# A nanobody against NAD(+) kinase from Metallosphaera

The surface this binder covers is mostly β-strand, bordered by loops and part of a helix, and it mixes tyrosines and aliphatic side chains with charged ones. It belongs to NAD(+) kinase from Metallosphaera, and the sequence shown may be one domain of that protein.

Target sequence: MKLKIISKESPQVYPLVSKAKSIAESLGYIIDETNPDIVIAIGGDGTLLRAIDFGKPIITVKAGRRSFLMDVDPQDMENVLKRLKEGDYYVYEYPLLRVSYGNIAKEVFNEAGILYDEPESIIVTAHFQETSFTSEGDGILVSTPQGSTGWSMSITGVYLGVPNALEISLVSPILSAVKSLIVPRTRIKLVMESKGYDQKARIVADGNVIGHVKPGDVVEITPSRNAIVYRFFKIDPLRGISPWRK

Starting binder, a 125-residue nanobody (VHH): QVQLVESGGGLVQTGGSLRLSCAASGRTFSIFAMGWFRQAPGKEREFVSSILISTGHAFYANSVKGRFTISRDNAKNTVYLQMNSLKAEDTAVYYCAANTTSGPRINRPDSYDYWGQGTQVTVSS

A model of the two together, with the target as the first chain:
Amino acid sequence: MKLKIISKESPQVYPLVSKAKSIAESLGYIIDETNPDIVIAIGGDGTLLRAIDFGKPIITVKAGRRSFLMDVDPQDMENVLKRLKEGDYYVYEYPLLRVSYGNIAKEVFNEAGILYDEPESIIVTAHFQETSFTSEGDGILVSTPQGSTGWSMSITGVYLGVPNALEISLVSPILSAVKSLIVPRTRIKLVMESKGYDQKARIVADGNVIGHVKPGDVVEITPSRNAIVYRFFKIDPLRGISPWRK
Amino acid sequence: QVQLVESGGGLVQTGGSLRLSCAASGRTFSIFAMGWFRQAPGKEREFVSSILISTGHAFYANSVKGRFTISRDNAKNTVYLQMNSLKAEDTAVYYCAANTTSGPRINRPDSYDYWGQGTQVTVSS
Repeated sequence: MKLKIISKESPQVYPLVSKAKSIAESLGYIIDETNPDIVIAIGGDGTLLRAIDFGKPIITVKAGRRSFLMDVDPQDMENVLKRLKEGDYYVYEYPLLRVSYGNIAKEVFNEAGILYDEPESIIVTAHFQETSFTSEGDGILVSTPQGSTGWSMSITGVYLGVPNALEISLVSPILSAVKSLIVPRTRIKLVMESKGYDQKARIVADGNVIGHVKPGDVVEITPSRNAIVYRFFKIDPLRGISPWRK
Repeated sequence: QVQLVESGGGLVQTGGSLRLSCAASGRTFSIFAMGWFRQAPGKEREFVSSILISTGHAFYANSVKGRFTISRDNAKNTVYLQMNSLKAEDTAVYYCAANTTSGPRINRPDSYDYWGQGTQVTVSS
């Protein structure tokens, strides 16, 4: 079984990488940077996002700060790699989106959308299926189910616990009783509308600005593939957002 | 709310090949994974192979790797198990199984909610 190990670029993490490689090789795994069977991501959510690009099953290893998606404690690495050989793990799939505009195309794990660039409102229309919805405010985000516990949670307070749906989150909408729309997993077009003068807005994906749009521009957000994640410990998707825990 | 029907079992000689089919019906849109388990007389049900319906990613028991291939036809709601280089130890009742929840332990019978009636595979020497 061939493994690729990627990590957060930090002096504190490099010893964890070296140790993980040594343990893996001692158990008969092959370290293969070009054609792995599995990608081990040592770090946080940003390292997971980089691991997704390889299109292989992912194992996540903690390297500091806690995250909902990080699974393995480094001290458990040897036991986890033994269990991996025995098929003793949980298999999860996470539906991805693809955001595209012009020459920009990027897979998205949590959310993508159009956000304001200057401190003034923008008008964005979301088109999906046979309908559309227009909002004036700070923008519109489209969130995956797993992304609903991230940025979108802070905006709408909605947990999306079903895999075949998306949340269209209205960011600071003006005079709107609607804060979010739960829609089928489908293509969504976001259109920046004109207010009669030049404006610019940001295209965001997984917390990063990936481009800019002007009135009349269309950003497409489409269903993509599913990412595969192997977990060795139980996940609680509500752990970090519950106001009370026993 | 998912029904599974296996077919393709039978008698085959050592070194031969056989193709099992499992057709799913009912609420098939909710299926996360489908797979095959087998049980020989006096033995516990053991994992053979599974496939994730959305991605087509496949899993195999070590005893069948390189000899068996699982595949899916989502338009027909059917999975197939191509069994090549059959051995006497492959003799068993083969059960199709399905689960509808993400996060199964893919090789564990208790992770699967729906089961077929089974099909006999007999490998004679």

All structures here are computer models, and every effect on binding is predicted from them rather than measured. Residues are numbered sequentially along each chain, not by an antibody scheme. CDR1, CDR2 and CDR3 are the binder's variable loops. Each design makes one replacement in the best design so far, initially the starting binder, and is compared with it.

## CDR3 along the target strand

Problem: What follows from changing the binder's arginine 105 to phenylalanine, in CDR3?

Solution: The modelled interface deteriorates sharply. Arg105 forms a salt bridge with the target's Asp88 and lies against Tyr90, although the target's positively charged Arg83 is close by. With phenylalanine, no reliable binding arrangement emerges. An aromatic ring apparently cannot make up for the lost charge pairing.

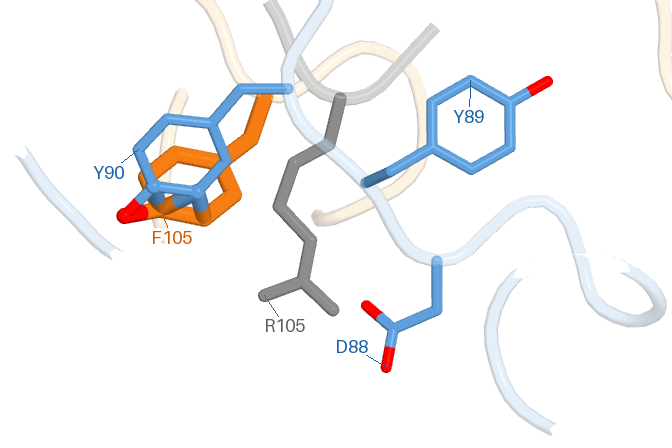
Arginine 105 to phenylalanine near target Asp88, Tyr89 and Tyr90, with the old side chain gray, the new one orange and target residues blue. Only one of the repeated predictions is pictured each time, with dashes for its possible hydrogen bonds; a bond that most other predictions lack is treated as absent in the text.

Problem: How does the binder respond to glycine 103 to isoleucine, also in CDR3?

Solution: Predicted binding is greatly reduced. Gly103 makes a backbone-to-backbone hydrogen bond with the target's Val91, whereas the isoleucine design cannot be placed on the target with confidence. Such a close approach of main chains may leave no room for a side chain.

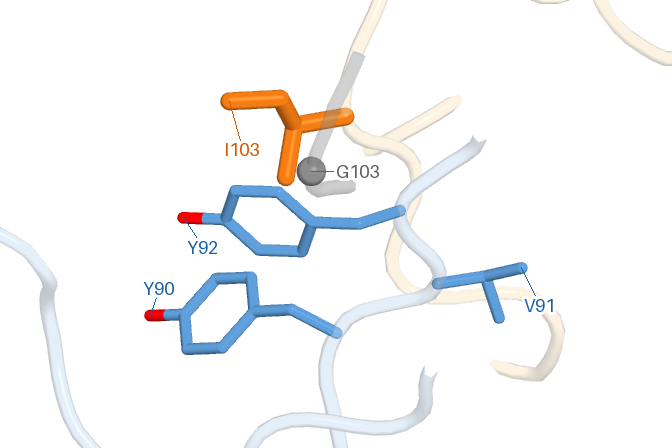
Glycine 103 to isoleucine, with target Tyr90, Val91 and Tyr92.

Problem: What about arginine 105 to serine?

Solution: This is predicted to be very damaging, and again the binder's placement is uncertain. Serine is polar but short and uncharged, so it cannot reproduce the salt bridge to target Asp88. Taken with phenylalanine, this suggests that the site needs both reach and positive charge.

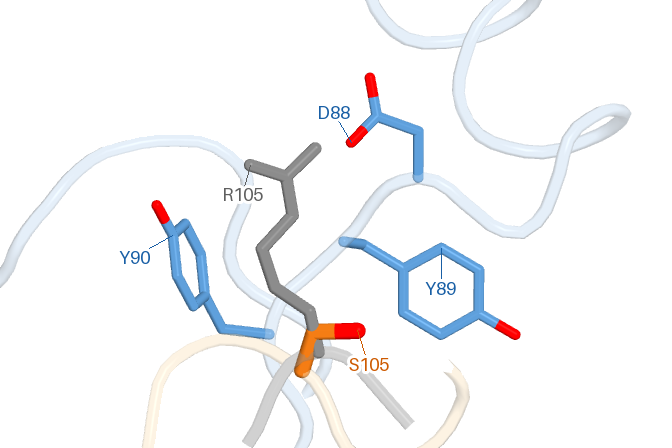
Arginine 105 to serine, laid onto the earlier design's pose, with target Asp88, Tyr89 and Tyr90.

Problem: What is the effect of serine 102 to valine in CDR3?

Solution: Predicted binding is essentially unchanged. Ser102 only grazes the target's Val91, Tyr92 and Glu93. Valine settles against Tyr92, but the binder's Gly103 loses its backbone bond to Val91, so gain and loss may cancel. Serine stays.

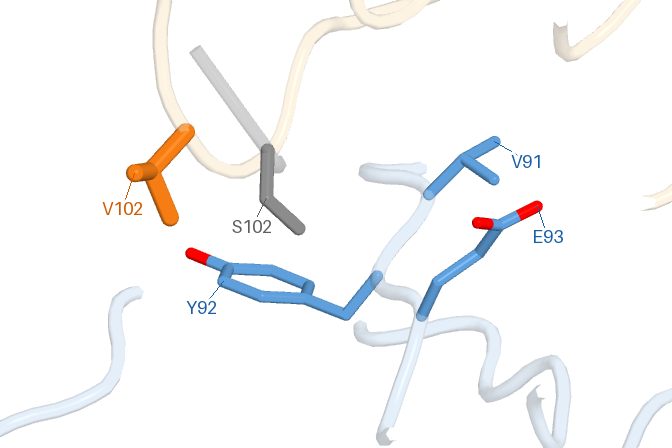
Serine 102 to valine, with target Val91, Tyr92 and Glu93.

Problem: And serine 102 to asparagine?

Solution: The modelled interface improves. Asparagine rests against the target's Tyr92 and hydrogen-bonds to the backbone of Glu93, with no contacts lost elsewhere. Its amide probably reaches a partner that serine is too short to engage. This becomes the best design so far.

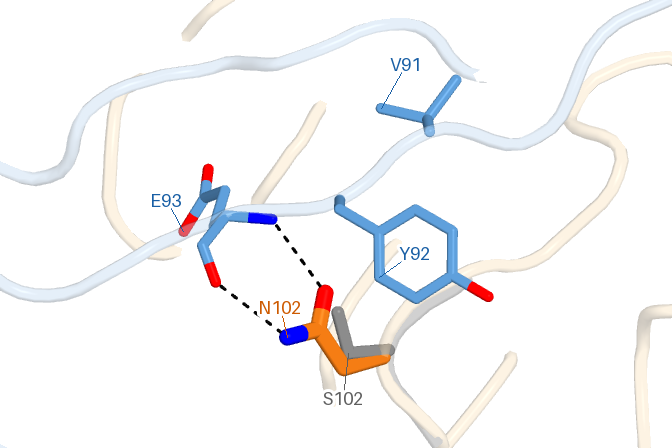
Serine 102 to asparagine, with target Val91, Tyr92 and Glu93.

Problem: How does asparagine 102 to glutamine compare?

Solution: The replacement is predicted to be tolerated, without a clear gain. Glutamine keeps the contact with target Tyr92 and the bond to the Glu93 backbone, and also packs against Glu93. Contact with target Val91 shifts from the binder's Ile106 to its Phe32. Either amide seems to serve, and Asn102 is retained.

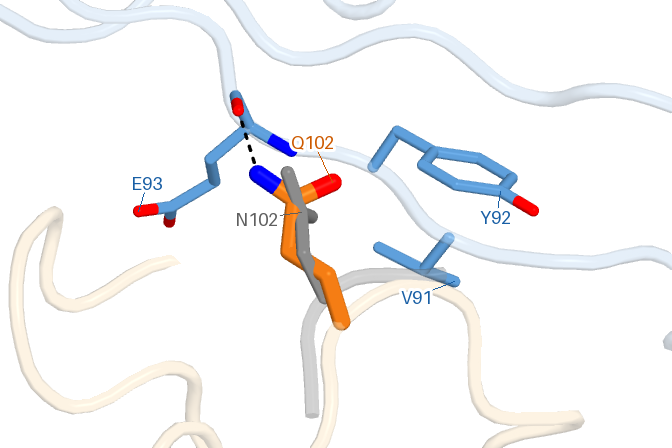
Asparagine 102 to glutamine, with target Val91, Tyr92 and Glu93.

Problem: What happens with asparagine 102 to alanine?

Solution: Predicted binding is reduced. Alanine makes no lasting contact with the target, giving up both the Tyr92 packing and the Glu93 backbone bond. The binder's Phe32 picks up target Val91, but this does not compensate. The result supports the idea that the amide is doing useful work.

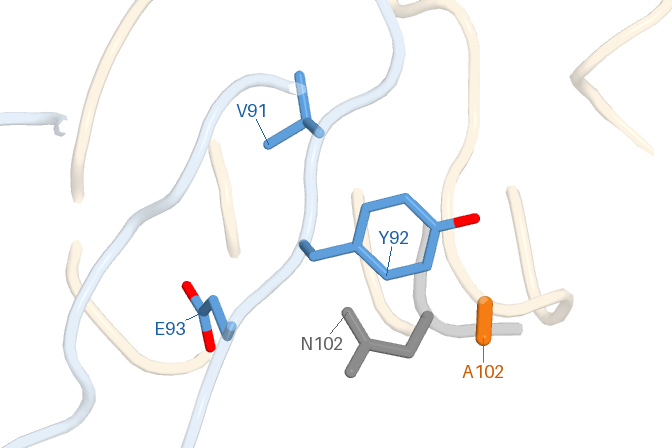
Asparagine 102 to alanine, with target Val91, Tyr92 and Glu93.

## Around the target's Val91 and Glu93

Problem: In CDR1, what comes of phenylalanine 32 to valine?

Solution: It is predicted to be harmless, though no better. Phe32 leans on the target's Glu93, which the smaller valine hardly reaches. The binder's Thr55 also loses its hydrogen bond and packing with Glu93, while Asn102 gains packing there. The large ring appears dispensable, but the replacement is not carried forward.

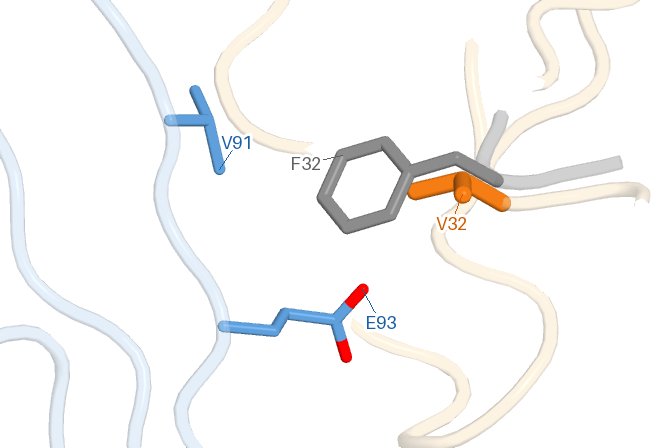
Phenylalanine 32 to valine, with target Val91 and Glu93.

Problem: In CDR3, how does isoleucine 106 to leucine fare?

Solution: Predicted binding stays about the same. Both side chains pack against the target's Val91. They share size and hydrophobic character, and their different branching seems to matter little here. Ile106 remains.

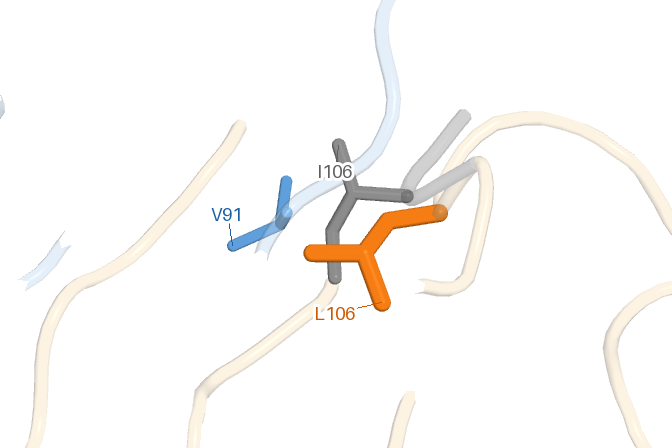
Isoleucine 106 to leucine, with target Val91.

Problem: In CDR2, what does threonine 55 to aspartate do?

Solution: The modelled interface deteriorates. Thr55 hydrogen-bonds to the target's Glu93 and fits against Glu93, Asn226 and Ile228, while aspartate only brushes Ile228. The binder's Ser54 takes up a bond to Glu93, and Phe32 moves from Glu93 to target Pro163. A negative charge probably sits poorly between an acidic glutamate and a hydrophobic isoleucine.

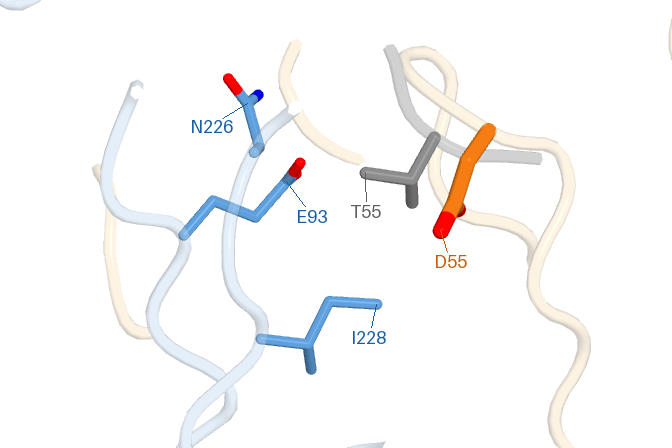
Threonine 55 to aspartate, with target Glu93, Asn226 and Ile228.

Problem: What results from proline 104 to valine in CDR3?

Solution: The replacement is predicted to be tolerated, with no real change. Valine preserves proline's backbone hydrogen bond with the target's Val91, though the binder's Phe59 loses touch with target Tyr89. That backbone bond evidently does not require the proline ring. Pro104 stays.

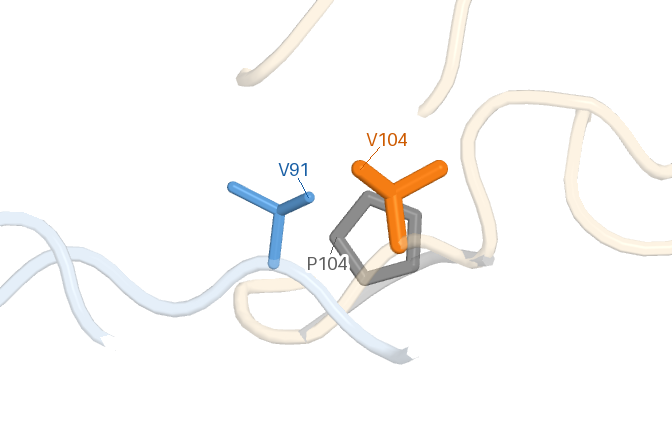
Proline 104 to valine, with target Val91.

## The CDR2 side of the interface

Problem: How does the design respond to serine 54 to proline?

Solution: This is predicted to be harmful. Ser54 hydrogen-bonds to the target's Asn226, whereas proline packs against Glu93 instead, and the binder's Thr55 slips off target Ile228. Proline has no hydroxyl and restricts the backbone, so it may both remove a polar contact and displace its neighbour.

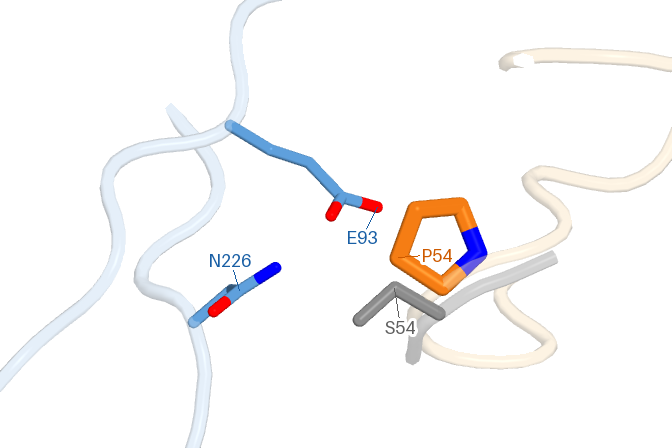
Serine 54 to proline, with target Glu93 and Asn226.

Problem: What is the outcome of phenylalanine 59 to arginine?

Solution: Predicted binding is strongly reduced. Phe59 nestles against the target's Tyr89, Val91 and Tyr230. Arginine trades this packing for a hydrogen bond to Tyr89, and the binder's His57 loses contact with the target's Pro57. A flexible, charged side chain is probably a poor cover for this aromatic and hydrophobic patch.

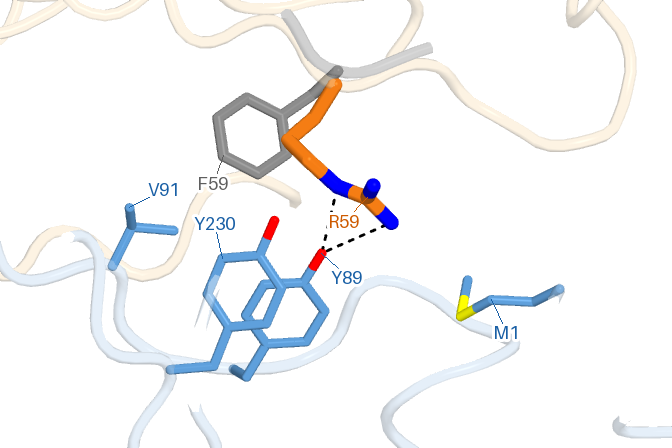
Phenylalanine 59 to arginine, with target Met1, Tyr89, Val91 and Tyr230.

## The CDR3 loop

Problem: What follows from glycine 103 to alanine?

Solution: The modelled interface deteriorates severely. Alanine touches the target's Tyr92, but the backbone bond to Val91 disappears. The binder's Asn102 loses its hold on Tyr92 and the Glu93 backbone, and Ile106 leaves Val91. Since even a methyl group is disruptive, as isoleucine is, the loop probably depends on glycine's small size or its backbone freedom.

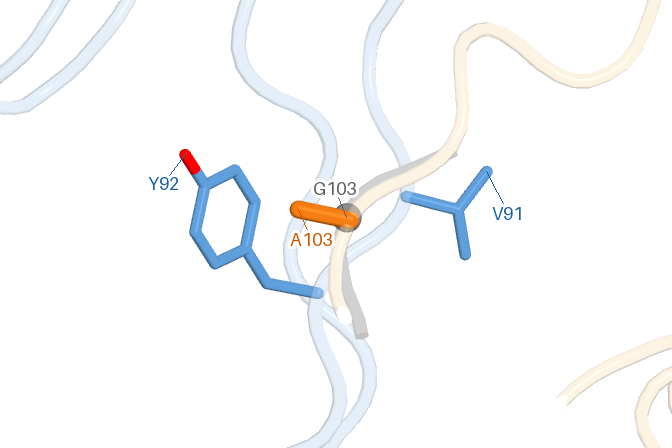
Glycine 103 to alanine, with target Val91 and Tyr92.

Problem: What does aspartate 110 to glutamate do?

Solution: Predicted binding is effectively unchanged. Neither residue makes steady contact with the target, and the negative charge is conserved, so the interface has little reason to respond. Asp110 is kept.

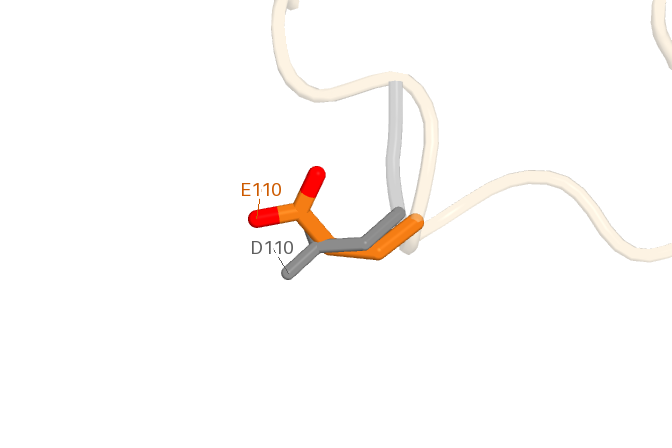
Aspartate 110 to glutamate, with no target residue near enough to be drawn.

Problem: How does proline 104 to serine turn out?

Solution: It is predicted to be advantageous and is carried forward. The backbone bond with target Val91 persists. The binder's Phe32 gains packing on Val91, Asn102 shifts its packing from Tyr92 to Glu93, and Asn107 loses a bond to the backbone of target Glu86. These contacts do not clearly explain the gain. Valine also removes the proline ring without benefit, so serine's small size or polarity may be what helps.

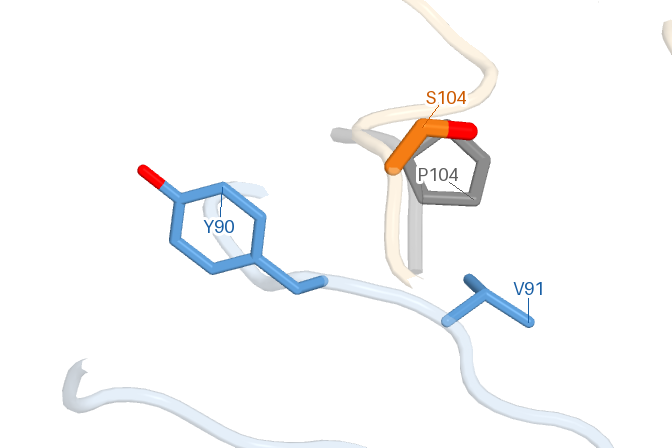
Proline 104 to serine, with target Tyr90 and Val91.

## The whole interface

The best design overall carries serine 102 to asparagine and proline 104 to serine. Its interface is modelled with confidence, and its predicted binding is greatly improved over the starting binder's.

Final sequence: QVQLVESGGGLVQTGGSLRLSCAASGRTFSIFAMGWFRQAPGKEREFVSSILISTGHAFYANSVKGRFTISRDNAKNTVYLQMNSLKAEDTAVYYCAANTTNGSRINRPDSYDYWGQGTQVTVSS

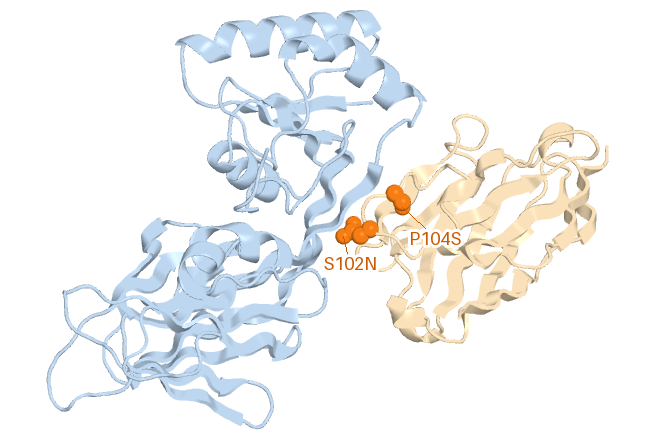
The final complex, with the target pale blue, the binder pale orange and the side chains that differ from the start as orange spheres.

The predictions favor a binder that lays CDR3 closely along the target's strand, with positions 103 and 104 bonding backbone to backbone with Val91. They favor glycine at 103, serine at 104, an amide at 102 to reach the backbone of target Glu93, and arginine at 105 to pair with target Asp88 and lie on Tyr90.

In CDR2, they favor aromatic Phe59 against the target's Val91 and Tyr230, and neutral Thr55 among Glu93, Asn226 and Ile228. The binder's Leu52, His57 and Asn107 also make contacts, but their preferences are untested. There is latitude for valine at 32, leucine at 106 and glutamate at 110.

The models argue against adding a side chain at 103, removing the positive charge at 105 and trimming 102 to alanine. They also disfavor proline at 54, a negative charge beside target Glu93 at 55, and a charged residue in place of the ring at 59.